User: The target is an archaeal arsenate reductase (glutaredoxin), or possibly one domain of it.

Target sequence: MYVLYHNPRCSKSREAVKMCEKSSHNVRIHRYLESPLSLIELTSILQRLEGNISRIIRTNDPAFKRLSAVSIDDMSRDDMVHFLFENGHLMERPLLDTGSVTKIGRPVHDLADYLQ

Starting binder sequence: SEEYRRYLEEYEQALRRFQFYARFSEIELEAKNKAIAEGQPLNIVRYYLQRHQHYRGKEIALFRRAQTLARKLEALQ

The predicted pose of the binder on its target:
Amino acid sequence: MYVLYHNPRCSKSREAVKMCEKSSHNVRIHRYLESPLSLIELTSILQRLEGNISRIIRTNDPAFKRLSAVSIDDMSRDDMVHFLFENGHLMERPLLDTGSVTKIGRPVHDLADYLQ
Amino acid sequence: SEEYRRYLEEYEQALRRFQFYARFSEIELEAKNKAIAEGQPLNIVRYYLQRHQHYRGKEIALFRRAQTLARKLEALQ
């Protein structure tokens, strides 16, 4: 079971949903701003995250500097989990979880390799 | 003085970081208490308690750093 973490207000996220609908994979669409992620769910997402884990936080959003007392370079994985638990709107999206890897869909085409 | 300004910046940063991690410590304690109330397995309760203790340790260390910096600022006046 794949999971797509989705924000309907984000065009890239809506595009990822369409890619999942065309895929042969069974993909659950999770609207994480309506159904917030638990600490355990966030921990699992970040443990499986491919590449630089700091990319999971939308650090270019002005709210990040207002809400974080530490730079992204000083955040541990656990710090990122707690920060996103309190500030789900600052999680990067779309986000595809295959159960073994979690992939940020930016660019959204990067998800194609996991949906073939 | 230059030294005074530097210690003041470090002091203010230590206080902001103290508050930031104190919130994480509180979140884990709340999660532990909820897990107990819901009758969740001991390994889940223990997980939240360990994470609480981790952040509590960071909180205490930053408070002690702030106290040290406050004493240095007093000595420079």

Expert: All structures and binding changes here come from a model's prediction of each variant's interface, not from measurement.

User: What does p.Phe24Trp do to the binder in round one?

Expert: Predicted affinity is far lower than for the starting design. Phe24, on the binder's first helix, rests against target Asp79, His82 and Phe83, whereas the tryptophan variant has no reliable placement. The larger ring may not fit that space.

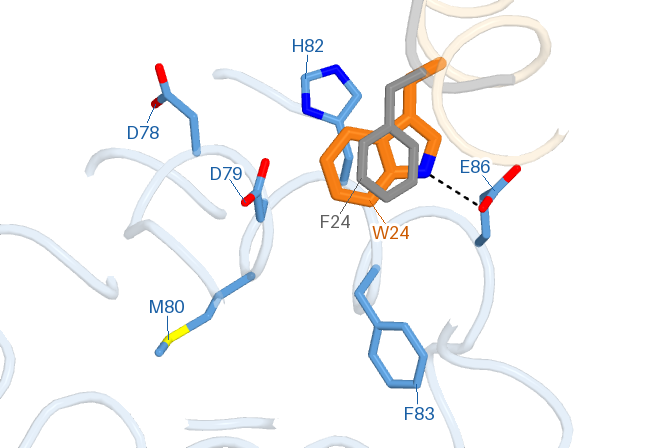
Close-up of p.Phe24Trp, with the old side chain gray, the new one orange, and target residues including Asp79, His82 and Phe83 blue. These views use one predicted model apiece and draw its polar contacts as dashes; a bond that most other predictions lack is treated as absent in the text.

User: What about p.Phe20Met?

Expert: This variant is expected to be a much weaker binder. One helical turn from Phe24, binder Phe20 covers target Ser68, Ala69, Val70 and Phe83. With methionine the complex becomes uncertain, suggesting that a flexible chain cannot replace the broad, rigid ring.

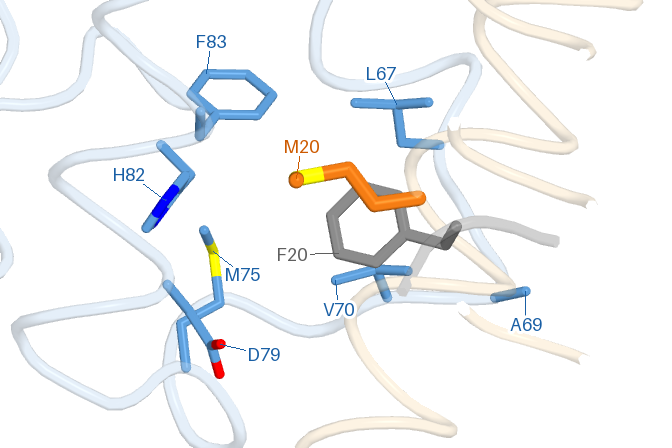
The p.Phe20Met site beside target Ala69, Val70 and Phe83.

User: How does p.Arg17Phe fare?

Expert: It ranks far lower. Arg17, on the binder's first helix, lies against target Val70 and forms a salt bridge with Asp74. Phenylalanine cannot make that charge pair, though without a trustworthy model of the bound variant the cause stays open.

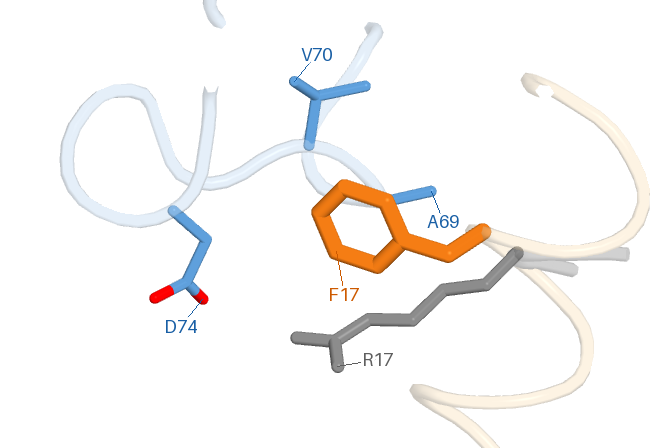
Mutation p.Arg17Phe with target Ala69, Val70 and Asp74.

User: And p.Arg51Asn, on the second helix?

Expert: The predicted effect is strongly negative. Binder Arg51 forms a salt bridge with target Asp78. Asparagine is shorter and neutral, so lost reach and charge may explain why no convincing complex emerges.

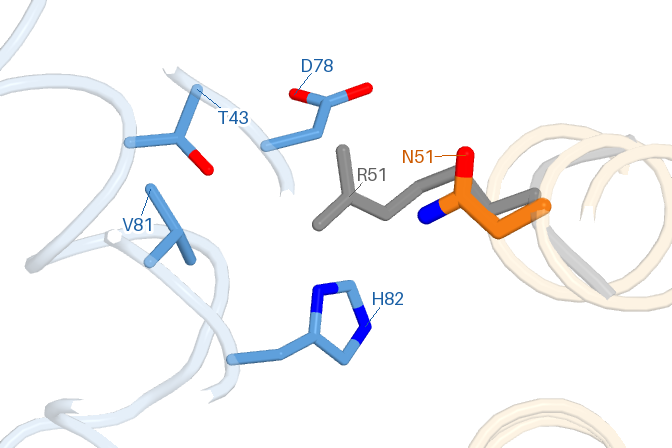
Mutation p.Arg51Asn, overlaid on the earlier pose, near target Asp78 and His82.

User: What happens with p.Tyr21Met?

Expert: The modelled interaction gets much weaker. Tyr21, on the binder's first helix, both touches and hydrogen-bonds to target Asp79. Methionine has neither the ring nor the hydroxyl, and either loss could be why the binder's placement becomes unclear.

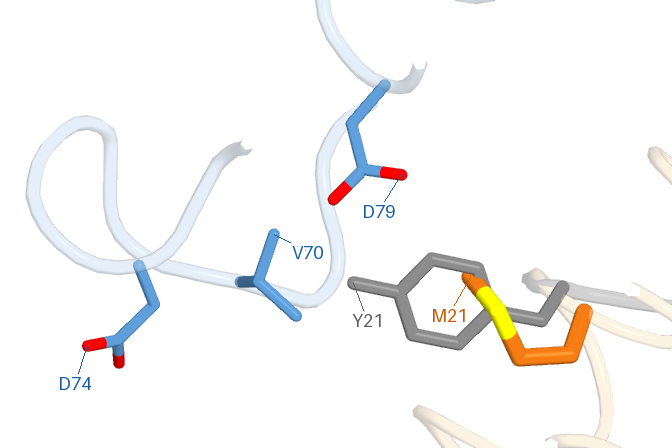
Mutation p.Tyr21Met, overlaid on the earlier pose, with target Val70, Asp74 and Asp79.

User: What does p.Arg23His do?

Expert: It lowers predicted affinity sharply. From the binder's first helix, Arg23 makes a salt bridge to target Glu86. Histidine, shorter and mostly uncharged at neutral pH, probably cannot sustain it, and the variant has no dependable docking position.

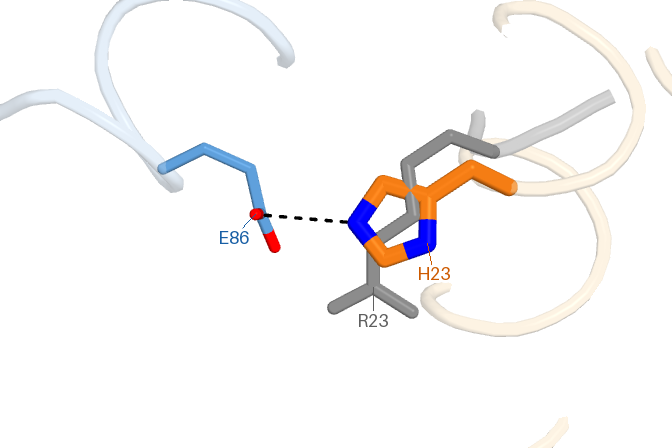
The p.Arg23His site and target Glu86.

User: And p.Arg23Pro at the same position?

Expert: This also ranks far lower, with no clear bound arrangement. Proline removes the charge that pairs with target Glu86. It also lacks a backbone amide hydrogen, so it may distort the helix.

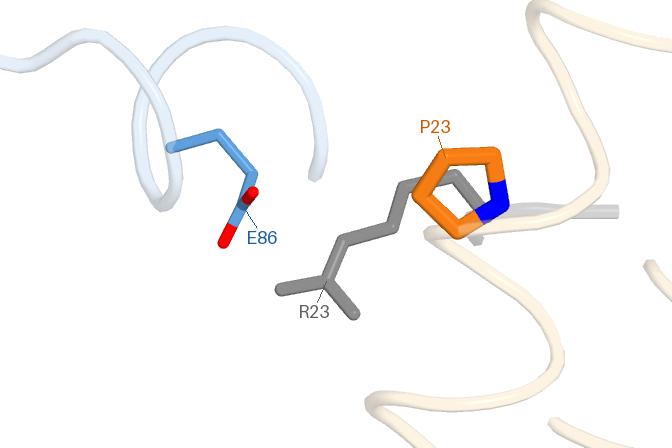
Mutation p.Arg23Pro, overlaid on the earlier pose, beside target Glu86.

User: How about p.Phe24Asp?

Expert: A much weaker binder is expected, and its contacts cannot be reliably assigned. Aspartate removes the ring lying against target His82 and Phe83 and would put a negative charge near Asp79. Together with the tryptophan result, this suggests that both size and nonpolar character matter here.

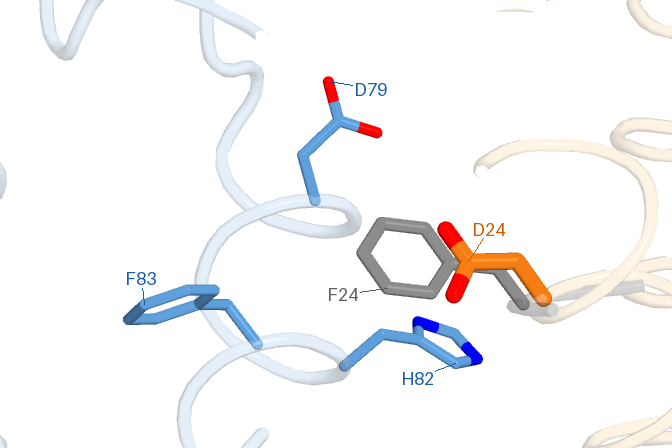
Mutation p.Phe24Asp, overlaid on the earlier pose, with target Asp79, His82 and Phe83.

User: What is the effect of p.Tyr55His?

Expert: Predicted affinity falls steeply. Tyr55, on the binder's second helix, hydrogen-bonds to the backbone of target Asp78 and Asp79 and the side chains of Asp79 and His82, while leaning on Asp78 and His82. Histidine is probably too short to span this network, and the model settles on no placement.

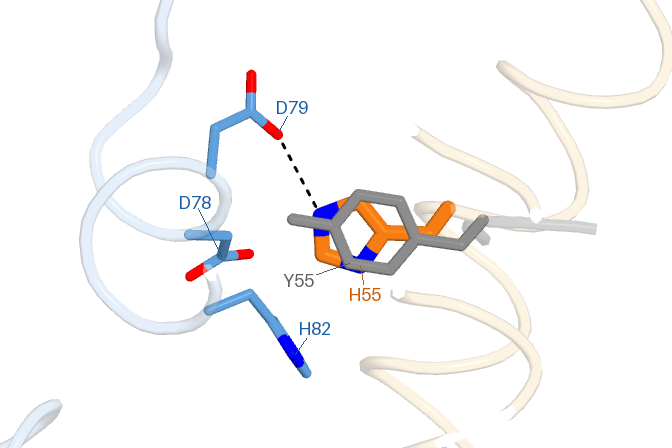
The p.Tyr55His site with target Asp78, Asp79 and His82.

User: Where does p.Arg23Asn land?

Expert: It ranks far below the starting design, which is still the running best. The complex is again uncertain. All three replacements of binder Arg23 give up a long, positive side chain, so losing the bridge to target Glu86 is a plausible shared cause.

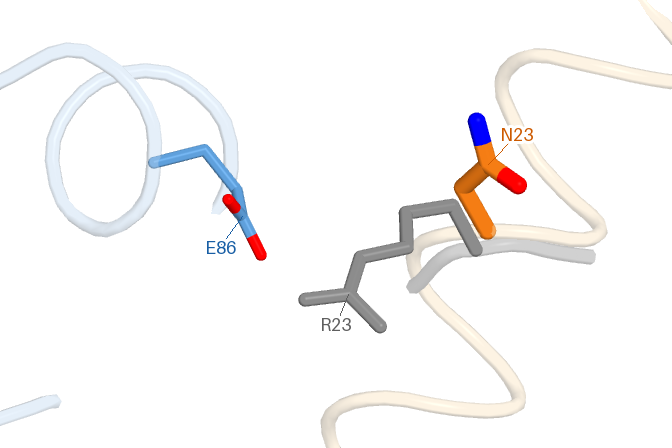
Mutation p.Arg23Asn next to target Glu86.

User: What happens with p.Tyr48Gly?

Expert: The modelled interaction gets much stronger, and this becomes the running best. Tyr48, on the binder's second helix, sits against target Ile40, while glycine makes no lasting contact. The salt bridges from binder Arg17 to target Asp74 and from binder Lys58 to target Asp79 also disappear, as does the packing of binder Tyr55 against target Asp78. These losses do not explain the gain, though removing a bulky ring may let the binder seat differently.

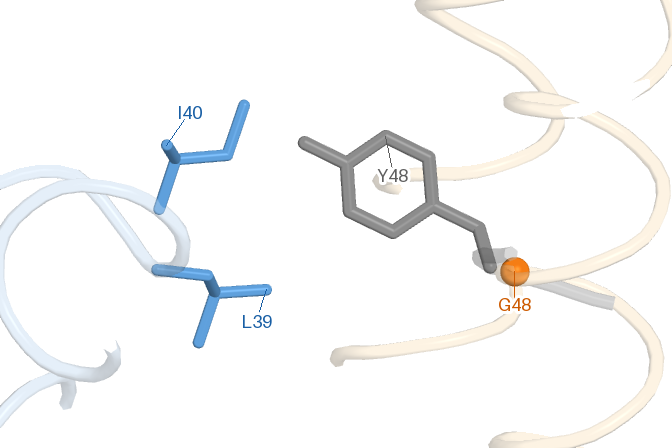
The p.Tyr48Gly site beside target Leu39 and Ile40.

User: With Gly48 carried forward, what does p.Arg51Leu do?

Expert: Its predicted effect is strongly negative, leaving no credible bound structure. Leucine is nonpolar and cannot keep the salt bridge to target Asp78. As with asparagine, the result points to a need for arginine's charge or reach.

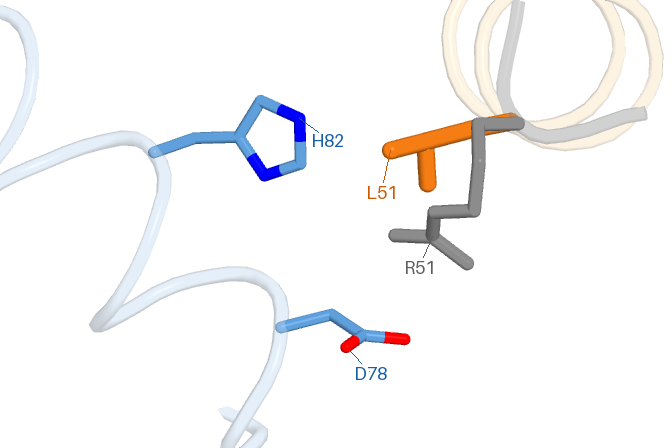
Mutation p.Arg51Leu, overlaid on the earlier pose, with target Asp78 and His82.

User: How does p.Phe20Met fare in this background?

Expert: Once more it ranks far lower. Binder Phe20 still covers target Ser68, Ala69, Val70 and Phe83, and the methionine variant still cannot be placed with confidence. The apparent need for the ring persists alongside Gly48.

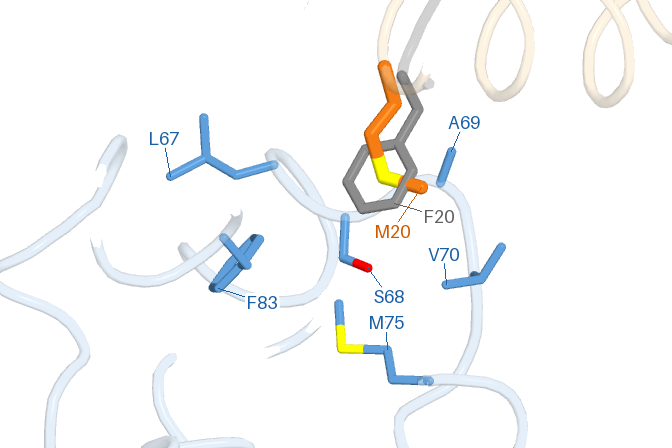
Mutation p.Phe20Met among target Ser68, Ala69, Val70 and Phe83.

User: What about p.Glu28Asn?

Expert: Predicted affinity is much higher, so the mutation joins Gly48 in the running best. Glu28, on the binder's first helix, presses against target His82 and hydrogen-bonds to it; asparagine keeps only the hydrogen bond. Binder Ile27 also loses contact with that histidine. Meanwhile, binder Tyr55 gains a hydrogen bond and packing with target Asp78, and binder Lys58 regains its bridge to target Asp79. A shorter, neutral side chain may let the second helix settle against this acidic patch.

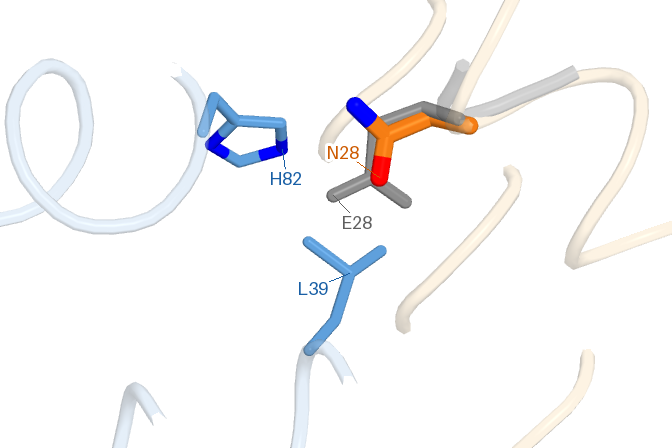
The p.Glu28Asn site with target Leu39 and His82.

User: What does p.Arg17Trp do on top of those two?

Expert: The variant is expected to be a much weaker binder. In the running best, binder Arg17 touches target Ala69 and Val70 and hydrogen-bonds to the Ala69 backbone. Tryptophan loses that bond and lies against target Val70, Asp74 and Met75. Binder Phe20 trades target Ser68 and Ala69 for Leu67, while target Val70 gains binder Arg16 as a neighbor and loses binder Tyr21. Both aromatic replacements at position 17 may disturb the fit along this target loop.

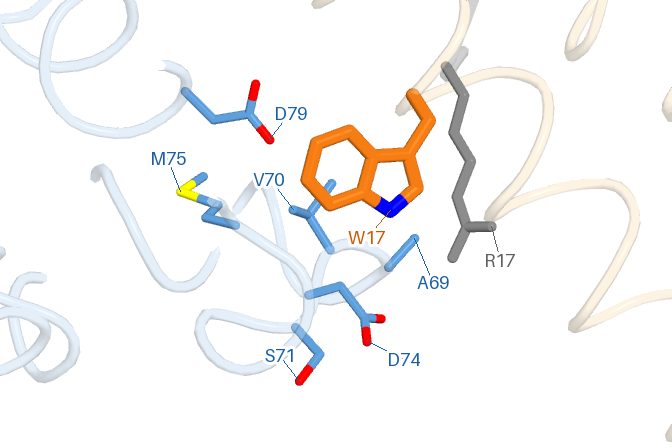
Mutation p.Arg17Trp near target Ala69, Val70, Asp74 and Met75.

User: And p.Thr68Glu?

Expert: Predicted affinity is essentially unchanged, and the mutation is not kept. Neither threonine nor glutamate at this position on the binder's second helix makes a persistent target contact, which probably explains the tolerance.

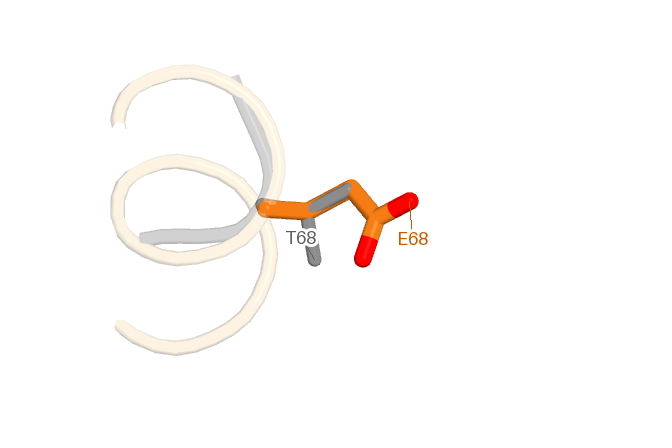
The p.Thr68Glu site, with no target residue close enough to draw.

User: How does p.Tyr55Met turn out?

Expert: The modelled interaction gets far weaker, with no well-defined complex. Binder Tyr55 now hydrogen-bonds to both the backbone and side chains of target Asp78 and Asp79, and rests on Asp78 and His82. Methionine, like histidine, lacks a hydroxyl held at the tip of a ring, which this site seems to require.

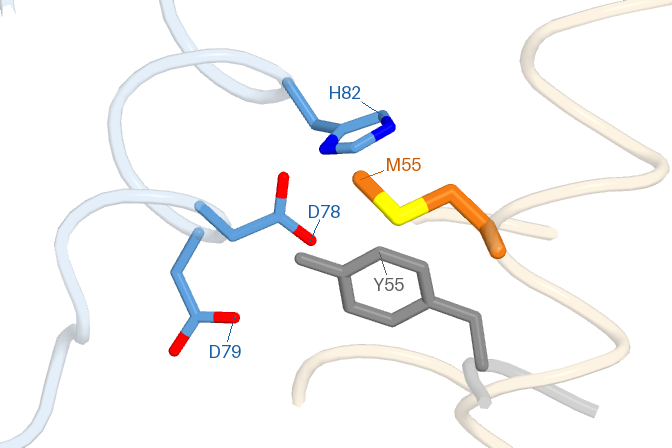
Mutation p.Tyr55Met beside target Asp78, Asp79 and His82.

User: What comes of p.Tyr47Phe?

Expert: It ranks about the same, so the running best keeps tyrosine. Tyr47, on the binder's second helix, only grazes target Thr43 and Asp78, and phenylalanine has no consistent contact. Binder Tyr55 loses its packing against target Asp78, apparently at little cost. The hydroxyl at position 47 seems dispensable.

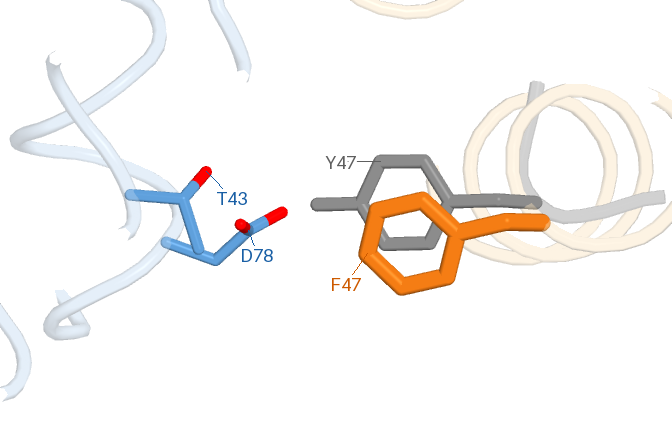
The p.Tyr47Phe site with target Thr43 and Asp78.

User: What does p.Phe20Leu do?

Expert: The predicted effect is strongly negative. Where binder Phe20 spans target Ser68, Ala69, Val70 and Phe83, leucine reaches only Val70. Taken with methionine, this suggests that hydrophobicity alone is insufficient without a ring to bridge the target's loop and helix.

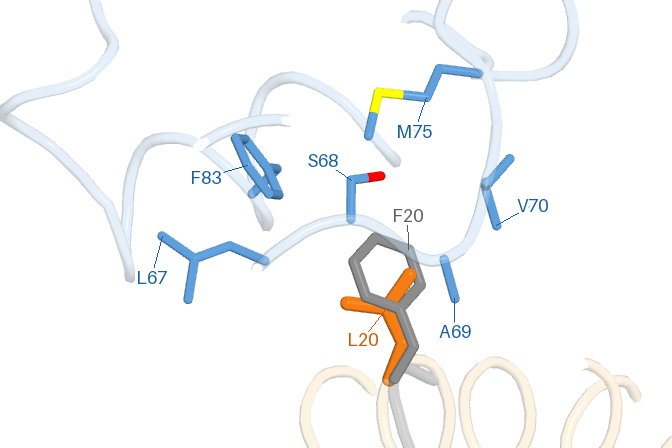
Mutation p.Phe20Leu among target Ser68, Ala69, Val70 and Phe83.

User: Which design is best overall?

Expert: The one carrying p.Glu28Asn and p.Tyr48Gly. It ranks far higher than the start and has a confidently predicted interface.

Its sequence is: SEEYRRYLEEYEQALRRFQFYARFSEINLEAKNKAIAEGQPLNIVRYGLQRHQHYRGKEIALFRRAQTLARKLEALQ

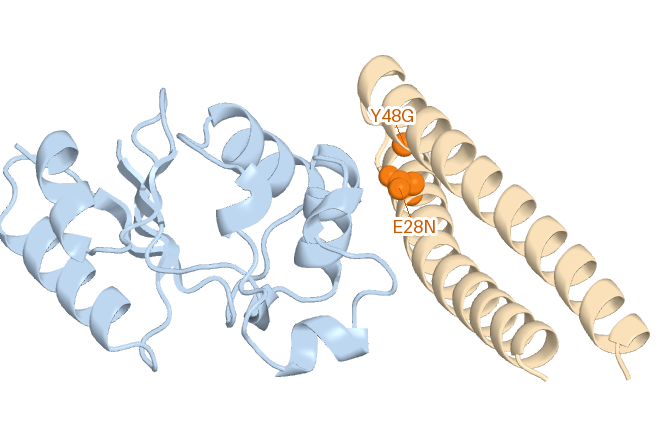
The whole final complex, with the target pale blue, the binder pale orange, and side chains that differ from the start as orange spheres.

User: What does this target want from a binder?

Expert: The predictions favor phenylalanines at binder positions 20 and 24, the first bridging the target's Ser68 to Val70 loop and Phe83, the second lying against target Asp79, His82 and Phe83. At the target's acidic Asp78 and Asp79, they favor the long, positive Arg51 and the hydrogen-bonding Tyr55 from the binder. Binder Lys58 adds a salt bridge there, and binder Ile27 meets target Leu39, Phe85 and Glu86, though neither position is tested by mutation.

They also favor keeping binder Arg17 and Tyr21 beside the target loop, along with Arg23, although its bridge to target Glu86 is not among the final contacts. The predicted gains come from smaller binder residues: a neutral asparagine at 28 that still hydrogen-bonds to target His82, and glycine at 48, whose benefit the contacts leave unexplained.

The changes to avoid, according to the models, are aliphatic side chains at binder position 20, a larger ring or an acid at 24, aromatics at 17, methionine at 21, loss of arginine at 23 or 51, and loss of the hydroxyl-bearing ring at 55.